Client: Here is the target, a GTP cyclohydrolase from Hyphomicrobiales: MIVISLTYVQPMEEVEKHFDGHIEWLNRHYQAGDFVASGRKVPRTGGVILSHGTIEEVEAICREDPFVAEGVATFELTEVDFSRTLPALEGLKG

And here is the starting design, an 86-residue minibinder: SNPRNARFYLVKAREAIPIIREKLKEFQEKEPPVDTQVDVLTILIGYKKIIREILEETGSEEAKEILEELEEISRGFIELFWDKIA

Predicted complex (target, then binder):
């Protein structure tokens, strides 16, 4: 699994200009089965997305995000090998 | 690009506006599951995209008016939903 950490680097008024494209990007990758879960950071400095795929595949996915492409967010990727989950979340493993 | 297709989408968007506006009002008063909010938002974004294309291709004043209403509603969804989106 890949943890995507998005961090906003422009004022919210600039980020909001790309809101529709970002939602479309999220929907596309949820429908493709790449994205498993996502949410805002607390405090709200960006967002986190949990994705299937390799580091290289997910890096390409992130560069499609209008927030990244238009320079209003940056991203960092962390690969996680989930060794322990609740039974309902076994799909996170391997 | 097809004038009949353009007219079809203008009518559909005009019919959808009061429904989407009522949904925004409902969501502001009682917060539903995020997936329900995303479904309505996705429909709204779809209409904005189609109507923007019609406006760019034709210069239609009706398309401009519809797009302005859709953008007003969209600002309401951004304010509501921004705290929940990555």

How does it sit?

Consultant: All the structures and binding effects I describe are computed rather than measured. The binder uses its second and third helices and its tail. On the second helix, Leu41 and Ile45 cover a target helix around Phe19 and Ile23, Thr42 hydrogen-bonds to target Asn27, and Lys48 and Lys49 form salt bridges with target Asp20 and Glu24. On the third, Ile78, Phe81 and Trp82 gather around target Phe19. The tail, from Asp83 to Ala86, reaches the target's strands.

Client: What does mutating the binder's tryptophan 82 to glutamine do?

Consultant: It is predicted to be strongly deleterious. Trp82 lies against target Tyr8, Met12, Val15, Phe19, Arg44 and Phe67, whereas the variant cannot be placed reliably. A smaller, polar side chain probably cannot fill that largely hydrophobic site. The starting design remains the parent, the best design so far, on which each variant is built.

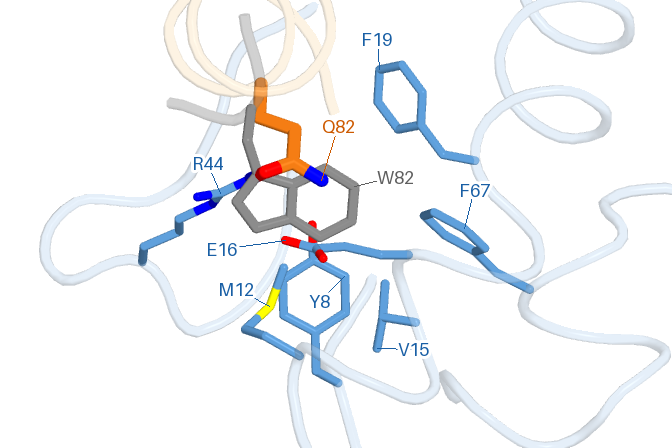
Binder tryptophan 82 to glutamine, with the old side chain gray, the new one orange and target residues, including Met12, Phe19 and Arg44, blue. These views use one predicted model apiece and draw its polar contacts as dashes; some don't hold up in repeat predictions, and the text doesn't count them.

Client: And lysine 48 to asparagine?

Consultant: That is expected to reduce affinity sharply. Binder Lys48 pairs with target Asp20, and with asparagine no dependable binding mode emerges. The short, neutral amide presumably lacks the necessary reach and charge.

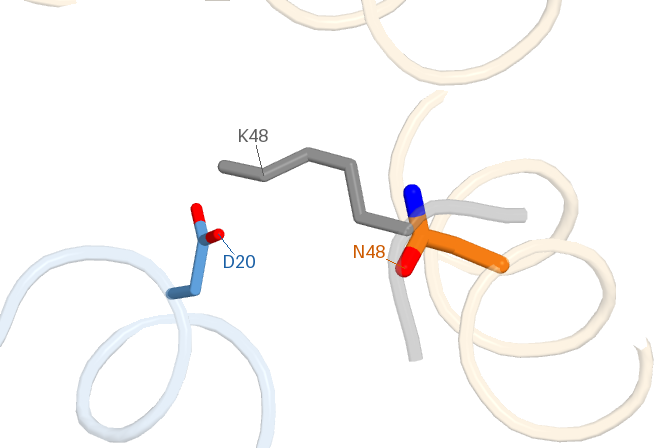
Binder lysine 48 to asparagine, beside target Asp20.

Client: What about aspartate 83 to glutamate?

Consultant: The mutation is predicted to be deleterious. Binder Asp83 makes a salt bridge with target Arg44 and a backbone hydrogen bond with target Arg40, while the variant's placement is uncertain. Since the charge is unchanged, the extra length may be the problem.

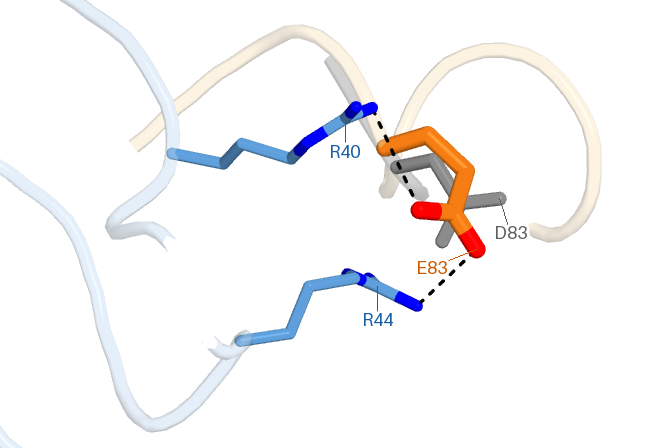
Binder aspartate 83 to glutamate, with target Arg40 and Arg44.

Client: How about threonine 42 to isoleucine with arginine 52 to lysine?

Consultant: Together they are predicted to be beneficial, and both enter the parent. Binder position 42 trades its hydrogen bond to target Asn27 for packing against Glu24 and Asn27, and binder Trp82 gains contact with target Glu16. Position 52 has no stable contact either way. Isoleucine resting on the carbon portions of those polar side chains is a plausible explanation, but neither mutation is seen alone.

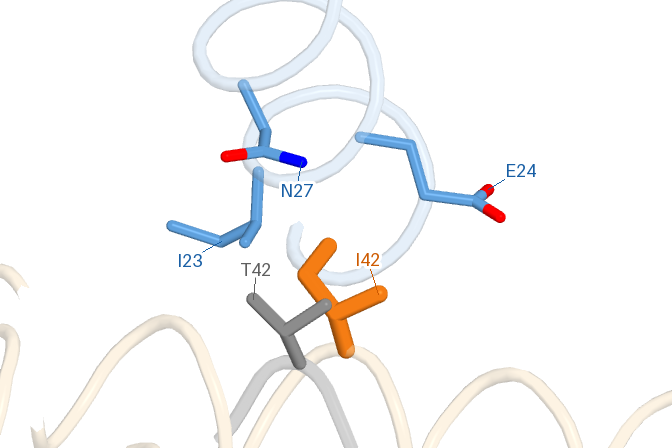
Binder threonine 42 to isoleucine, with target Ile23, Glu24 and Asn27.

Client: What of isoleucine 78 to valine plus tryptophan 82 to leucine?

Consultant: This pair is expected to reduce affinity. Binder Val78 still meets target Glu16 and Phe19. Leu82 keeps the backbone hydrogen bond to target Arg44 but no longer reaches Met12 or Val15. That suggests an underfilled hydrophobic site, although the smaller valine may contribute.

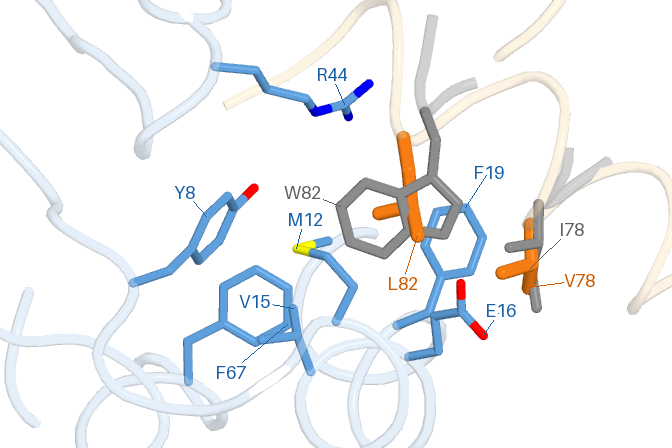
Binder tryptophan 82 to leucine and isoleucine 78 to valine, near target Met12, Val15, Glu16 and Phe19.

Client: And phenylalanine 81 to leucine?

Consultant: It is expected to enhance affinity, so Leu81 is carried forward. The old ring rests on target Phe19, which leucine only grazes, and binder Ala86 picks up target Ser38. A smaller residue might let the tail settle better, but the contacts do not clearly explain the gain.

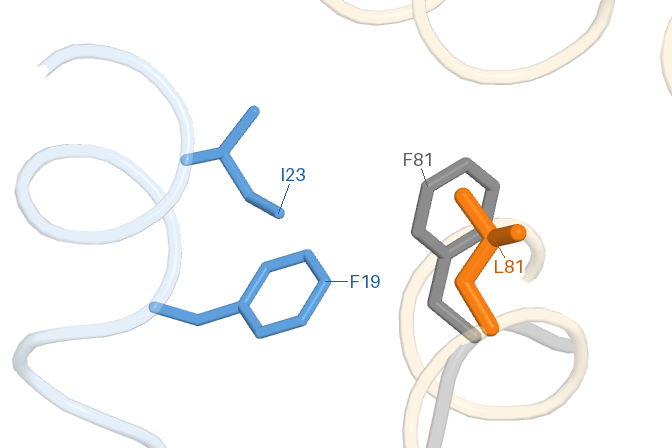
Binder phenylalanine 81 to leucine, with target Phe19 and Ile23.

Client: What happens with isoleucine 42 to asparagine and isoleucine 85 to tyrosine?

Consultant: The predicted effect is strongly deleterious. In the parent, Ile42 lies against target Glu24 and Asn27, and Ile85 against target Ile23. The variant has no convincing docked arrangement. Polarity at 42, bulk at 85 or both could be responsible.

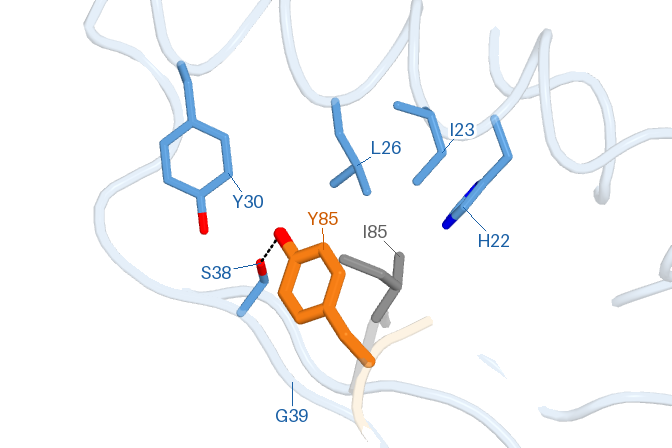
Binder isoleucine 85 to tyrosine, near target His22, Ile23, Leu26 and Tyr30.

Client: And isoleucine 42 to valine with isoleucine 85 to phenylalanine?

Consultant: These are expected to reduce affinity greatly. Binder Val42 keeps target Asn27 but loses Glu24, while Phe85 touches target Leu26 as well as Ile23. Elsewhere, binder Leu41 leaves target Phe19, and Ala86 exchanges target Ser38 and Gly39 for a backbone hydrogen bond to Tyr8. The ring may displace the tail, though valine could share the blame.

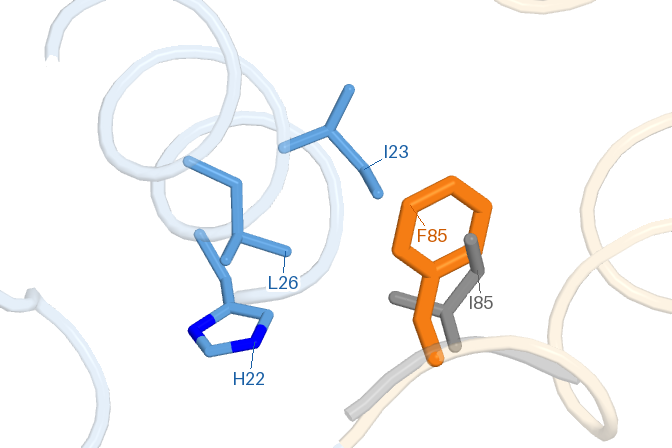
Binder isoleucine 85 to phenylalanine, with target His22, Ile23 and Leu26.

Client: How does aspartate 83 to glycine fare alongside alanine 86 to isoleucine?

Consultant: That variant is predicted to be deleterious. Binder Ile86 reaches further than alanine, adding target Leu26 and Ile49 among others. Gly83 retains the backbone hydrogen bond to target Arg40 but loses the salt bridge to Arg44. The lost charge and a floppier tail may outweigh the added packing, or isoleucine may itself fit poorly.

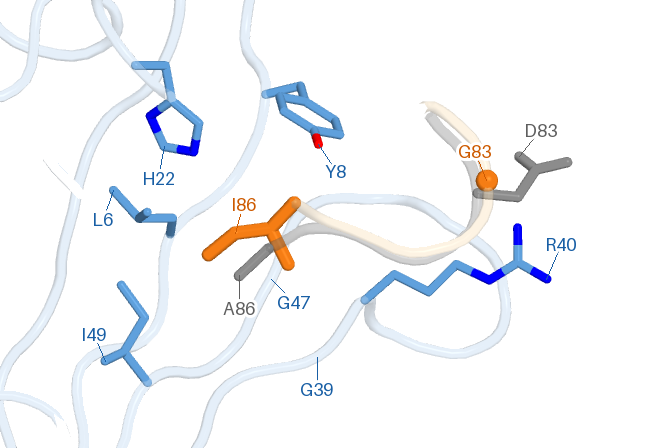
Binder alanine 86 to isoleucine and aspartate 83 to glycine, near target His22, Gly39, Arg40 and Ile49.

Client: What about lysine 48 to glutamate with alanine 86 to glutamine?

Consultant: A large reduction in affinity is expected, and no trustworthy complex is modelled. Glutamate would face target Asp20 with a like charge, replacing attraction with repulsion. Glutamine may also be awkward where binder Ala86 nestles against target Ser38, Gly39 and Gly47.

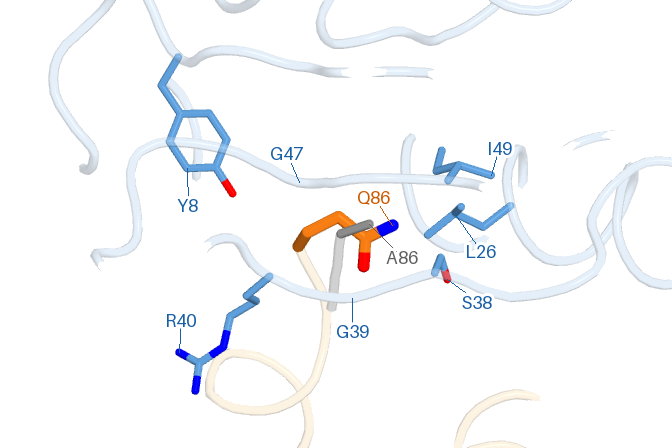
Binder alanine 86 to glutamine, near target Ser38, Gly39 and Gly47.

Client: And serine 74 to threonine?

Consultant: It is predicted to be strongly deleterious. Ser74, on the binder's third helix, has no lasting target contact, whereas threonine touches target Asp20. Other contacts appear too, including a salt bridge from binder Asp83 to target Arg40, but binder Leu41, Ile45 and Trp82 lose target Phe19, Ile23 and Phe67, respectively. The added methyl group seems to shift the helices at the expense of hydrophobic packing.

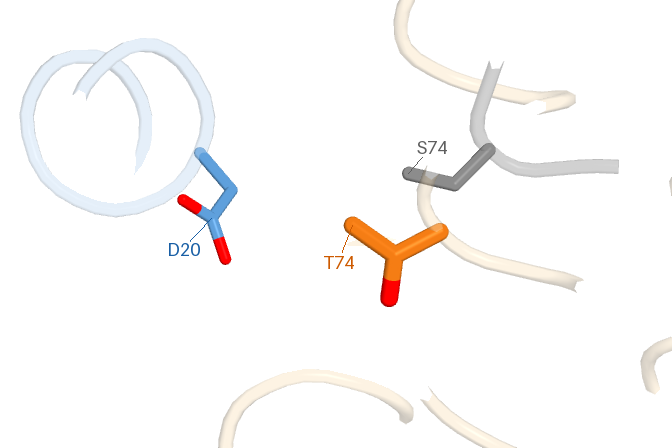
Binder serine 74 to threonine, beside target Asp20.

Client: What do lysine 84 to arginine and isoleucine 85 to phenylalanine do?

Consultant: They are expected to reduce affinity substantially. Binder Lys84 brushes target Gly39 and Arg40, while arginine holds no contact. Phe85 adds target Phe19 and a backbone hydrogen bond to Arg44, but binder Ile78 loses target Glu16, and Ala86 loses target Ser38 and Gly39. Both Phe85 variants show that last loss, which supports the idea that the ring displaces the tail.

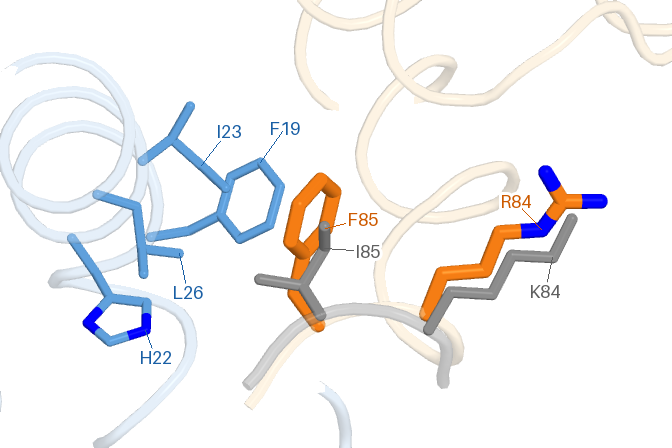
Binder isoleucine 85 to phenylalanine and lysine 84 to arginine, with target Phe19, His22, Ile23 and Leu26.

Client: How about lysine 48 to histidine plus lysine 84 to tyrosine?

Consultant: The combination is predicted to be highly deleterious. Neither new side chain engages the target steadily, so the salt bridge to target Asp20 disappears. Binder Ser74 hydrogen-bonds to that aspartate instead, but Leu41 loses target Phe19, and Ile45 loses target Ile23 and Glu24.

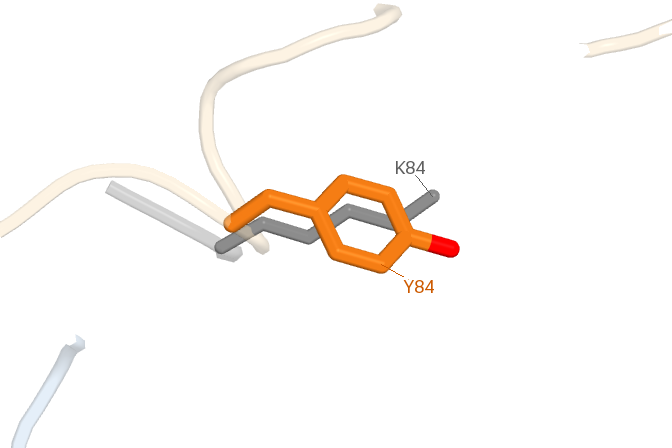
Binder lysine 84 to tyrosine, with no target residue close enough to draw.

Client: And lysine 48 to asparagine alone, on the current parent?

Consultant: Again, it is expected to reduce affinity sharply. Binder Asn48 fails to hold target Asp20, and Leu41 and Ile45 lose the same contacts as in the histidine variant. I infer that the salt bridge helps keep the binder's second helix seated.

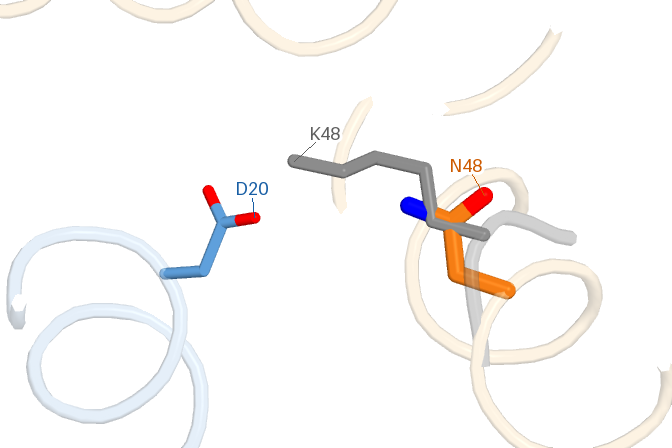
Binder lysine 48 to asparagine, shown with target Asp20.

Client: What about glutamate 31 to aspartate with leucine 41 to tyrosine?

Consultant: This variant is predicted to be beneficial and becomes the parent. Binder Leu41 touches target Phe19 and Ile23, whereas tyrosine lies against Phe19 and Asp20 and hydrogen-bonds to the latter. Binder Leu81 and Ile85 also gain target Phe19, although Ile45 loses target Ile23 and Trp82 loses target Phe67. A ring tipped with a hydroxyl suits neighbouring aromatic and acidic residues. Position 31, in a binder loop, makes no stable contact either way, so tyrosine is the likelier cause, though it is not isolated.

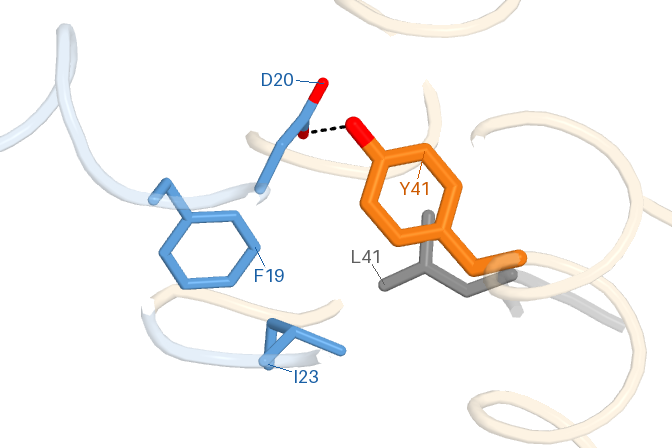
Binder leucine 41 to tyrosine, with target Phe19, Asp20 and Ile23.

Client: And arginine 4 to lysine?

Consultant: That is predicted to be neutral, and the parent stands. This position on the binder's first helix keeps its charge, and neither residue has a persistent target contact.

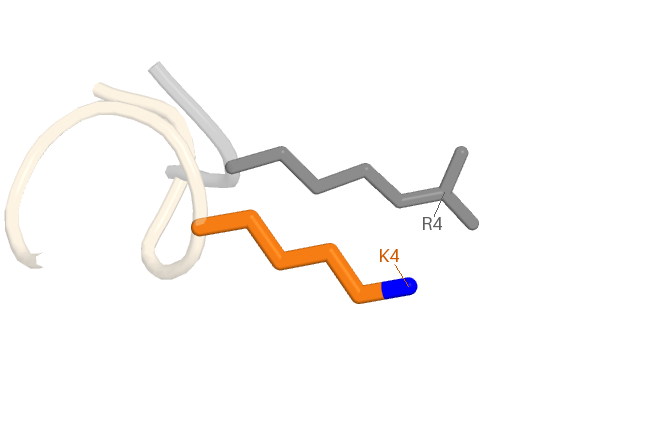
Binder arginine 4 to lysine, with no target residue near enough to show.

Client: How do tyrosine 41 to phenylalanine and isoleucine 85 to methionine fare?

Consultant: They are expected to reduce affinity markedly. Binder Phe41 touches target Phe19 and Ile23 but cannot hydrogen-bond to Asp20. Met85 meets target Phe19 and Ile23 as isoleucine does, yet binder Ala86 loses target Ser38. The missing hydroxyl and a disturbed tail could each matter.

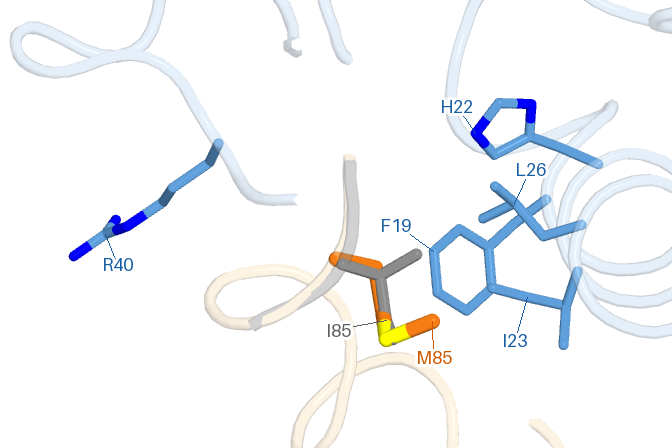
Binder isoleucine 85 to methionine, near target Phe19, His22, Ile23 and Leu26.

Client: What about isoleucine 73 to valine?

Consultant: The predicted effect is neutral, so the parent keeps Ile73. Neither residue at this spot on the binder's third helix engages the target consistently.

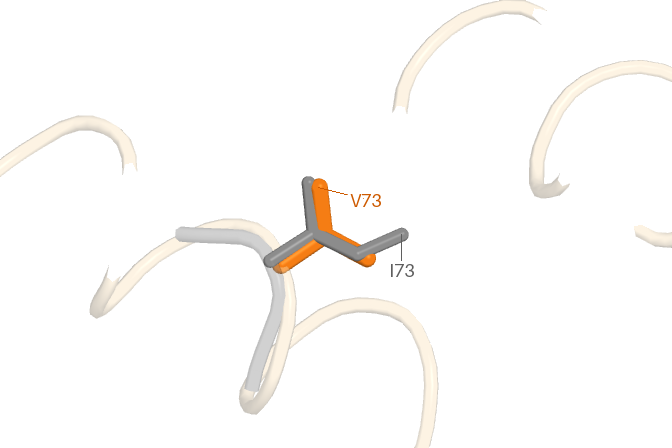
Binder isoleucine 73 to valine, with no target residue within drawing range.

Client: Which design comes out best?

Consultant: The current parent, with this sequence: SNPRNARFYLVKAREAIPIIREKLKEFQEKDPPVDTQVDVYIILIGYKKIIKEILEETGSEEAKEILEELEEISRGFIELLWDKIA

It carries glutamate 31 to aspartate, leucine 41 to tyrosine, threonine 42 to isoleucine, arginine 52 to lysine and phenylalanine 81 to leucine. It is predicted to bind far better than the starting design, with a confidently modelled interface.

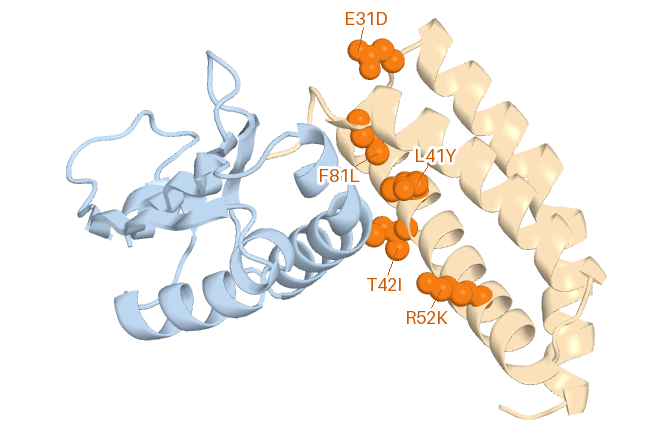
The whole final complex, with the target pale blue, the binder pale orange and side chains that differ from the start as orange spheres.

Client: So what does this target want from a binder?

Consultant: The predictions favor hydrophobic cover over target Phe19 and Ile23, bordered by matching charges. On the binder, that means a large tryptophan at 82, supported by Ile78, with leucine preferred to phenylalanine at 81. Lys48 should pair with target Asp20 and the short Asp83 with target Arg44. Lys49 pairs with target Glu24 and Ile45 packs alongside, though neither is varied. With less certainty, because the evidence comes from paired mutations, the predictions favor a hydrogen-bonding tyrosine at 41, isoleucines at 42 and 85, and a small alanine at 86.

They argue against shrinking binder Trp82, removing the positive charge at 48, lengthening Asp83 or branching Ser74, and probably against an aromatic residue or methionine at 85. Here, a new contact often fails to make up for the packing lost around it.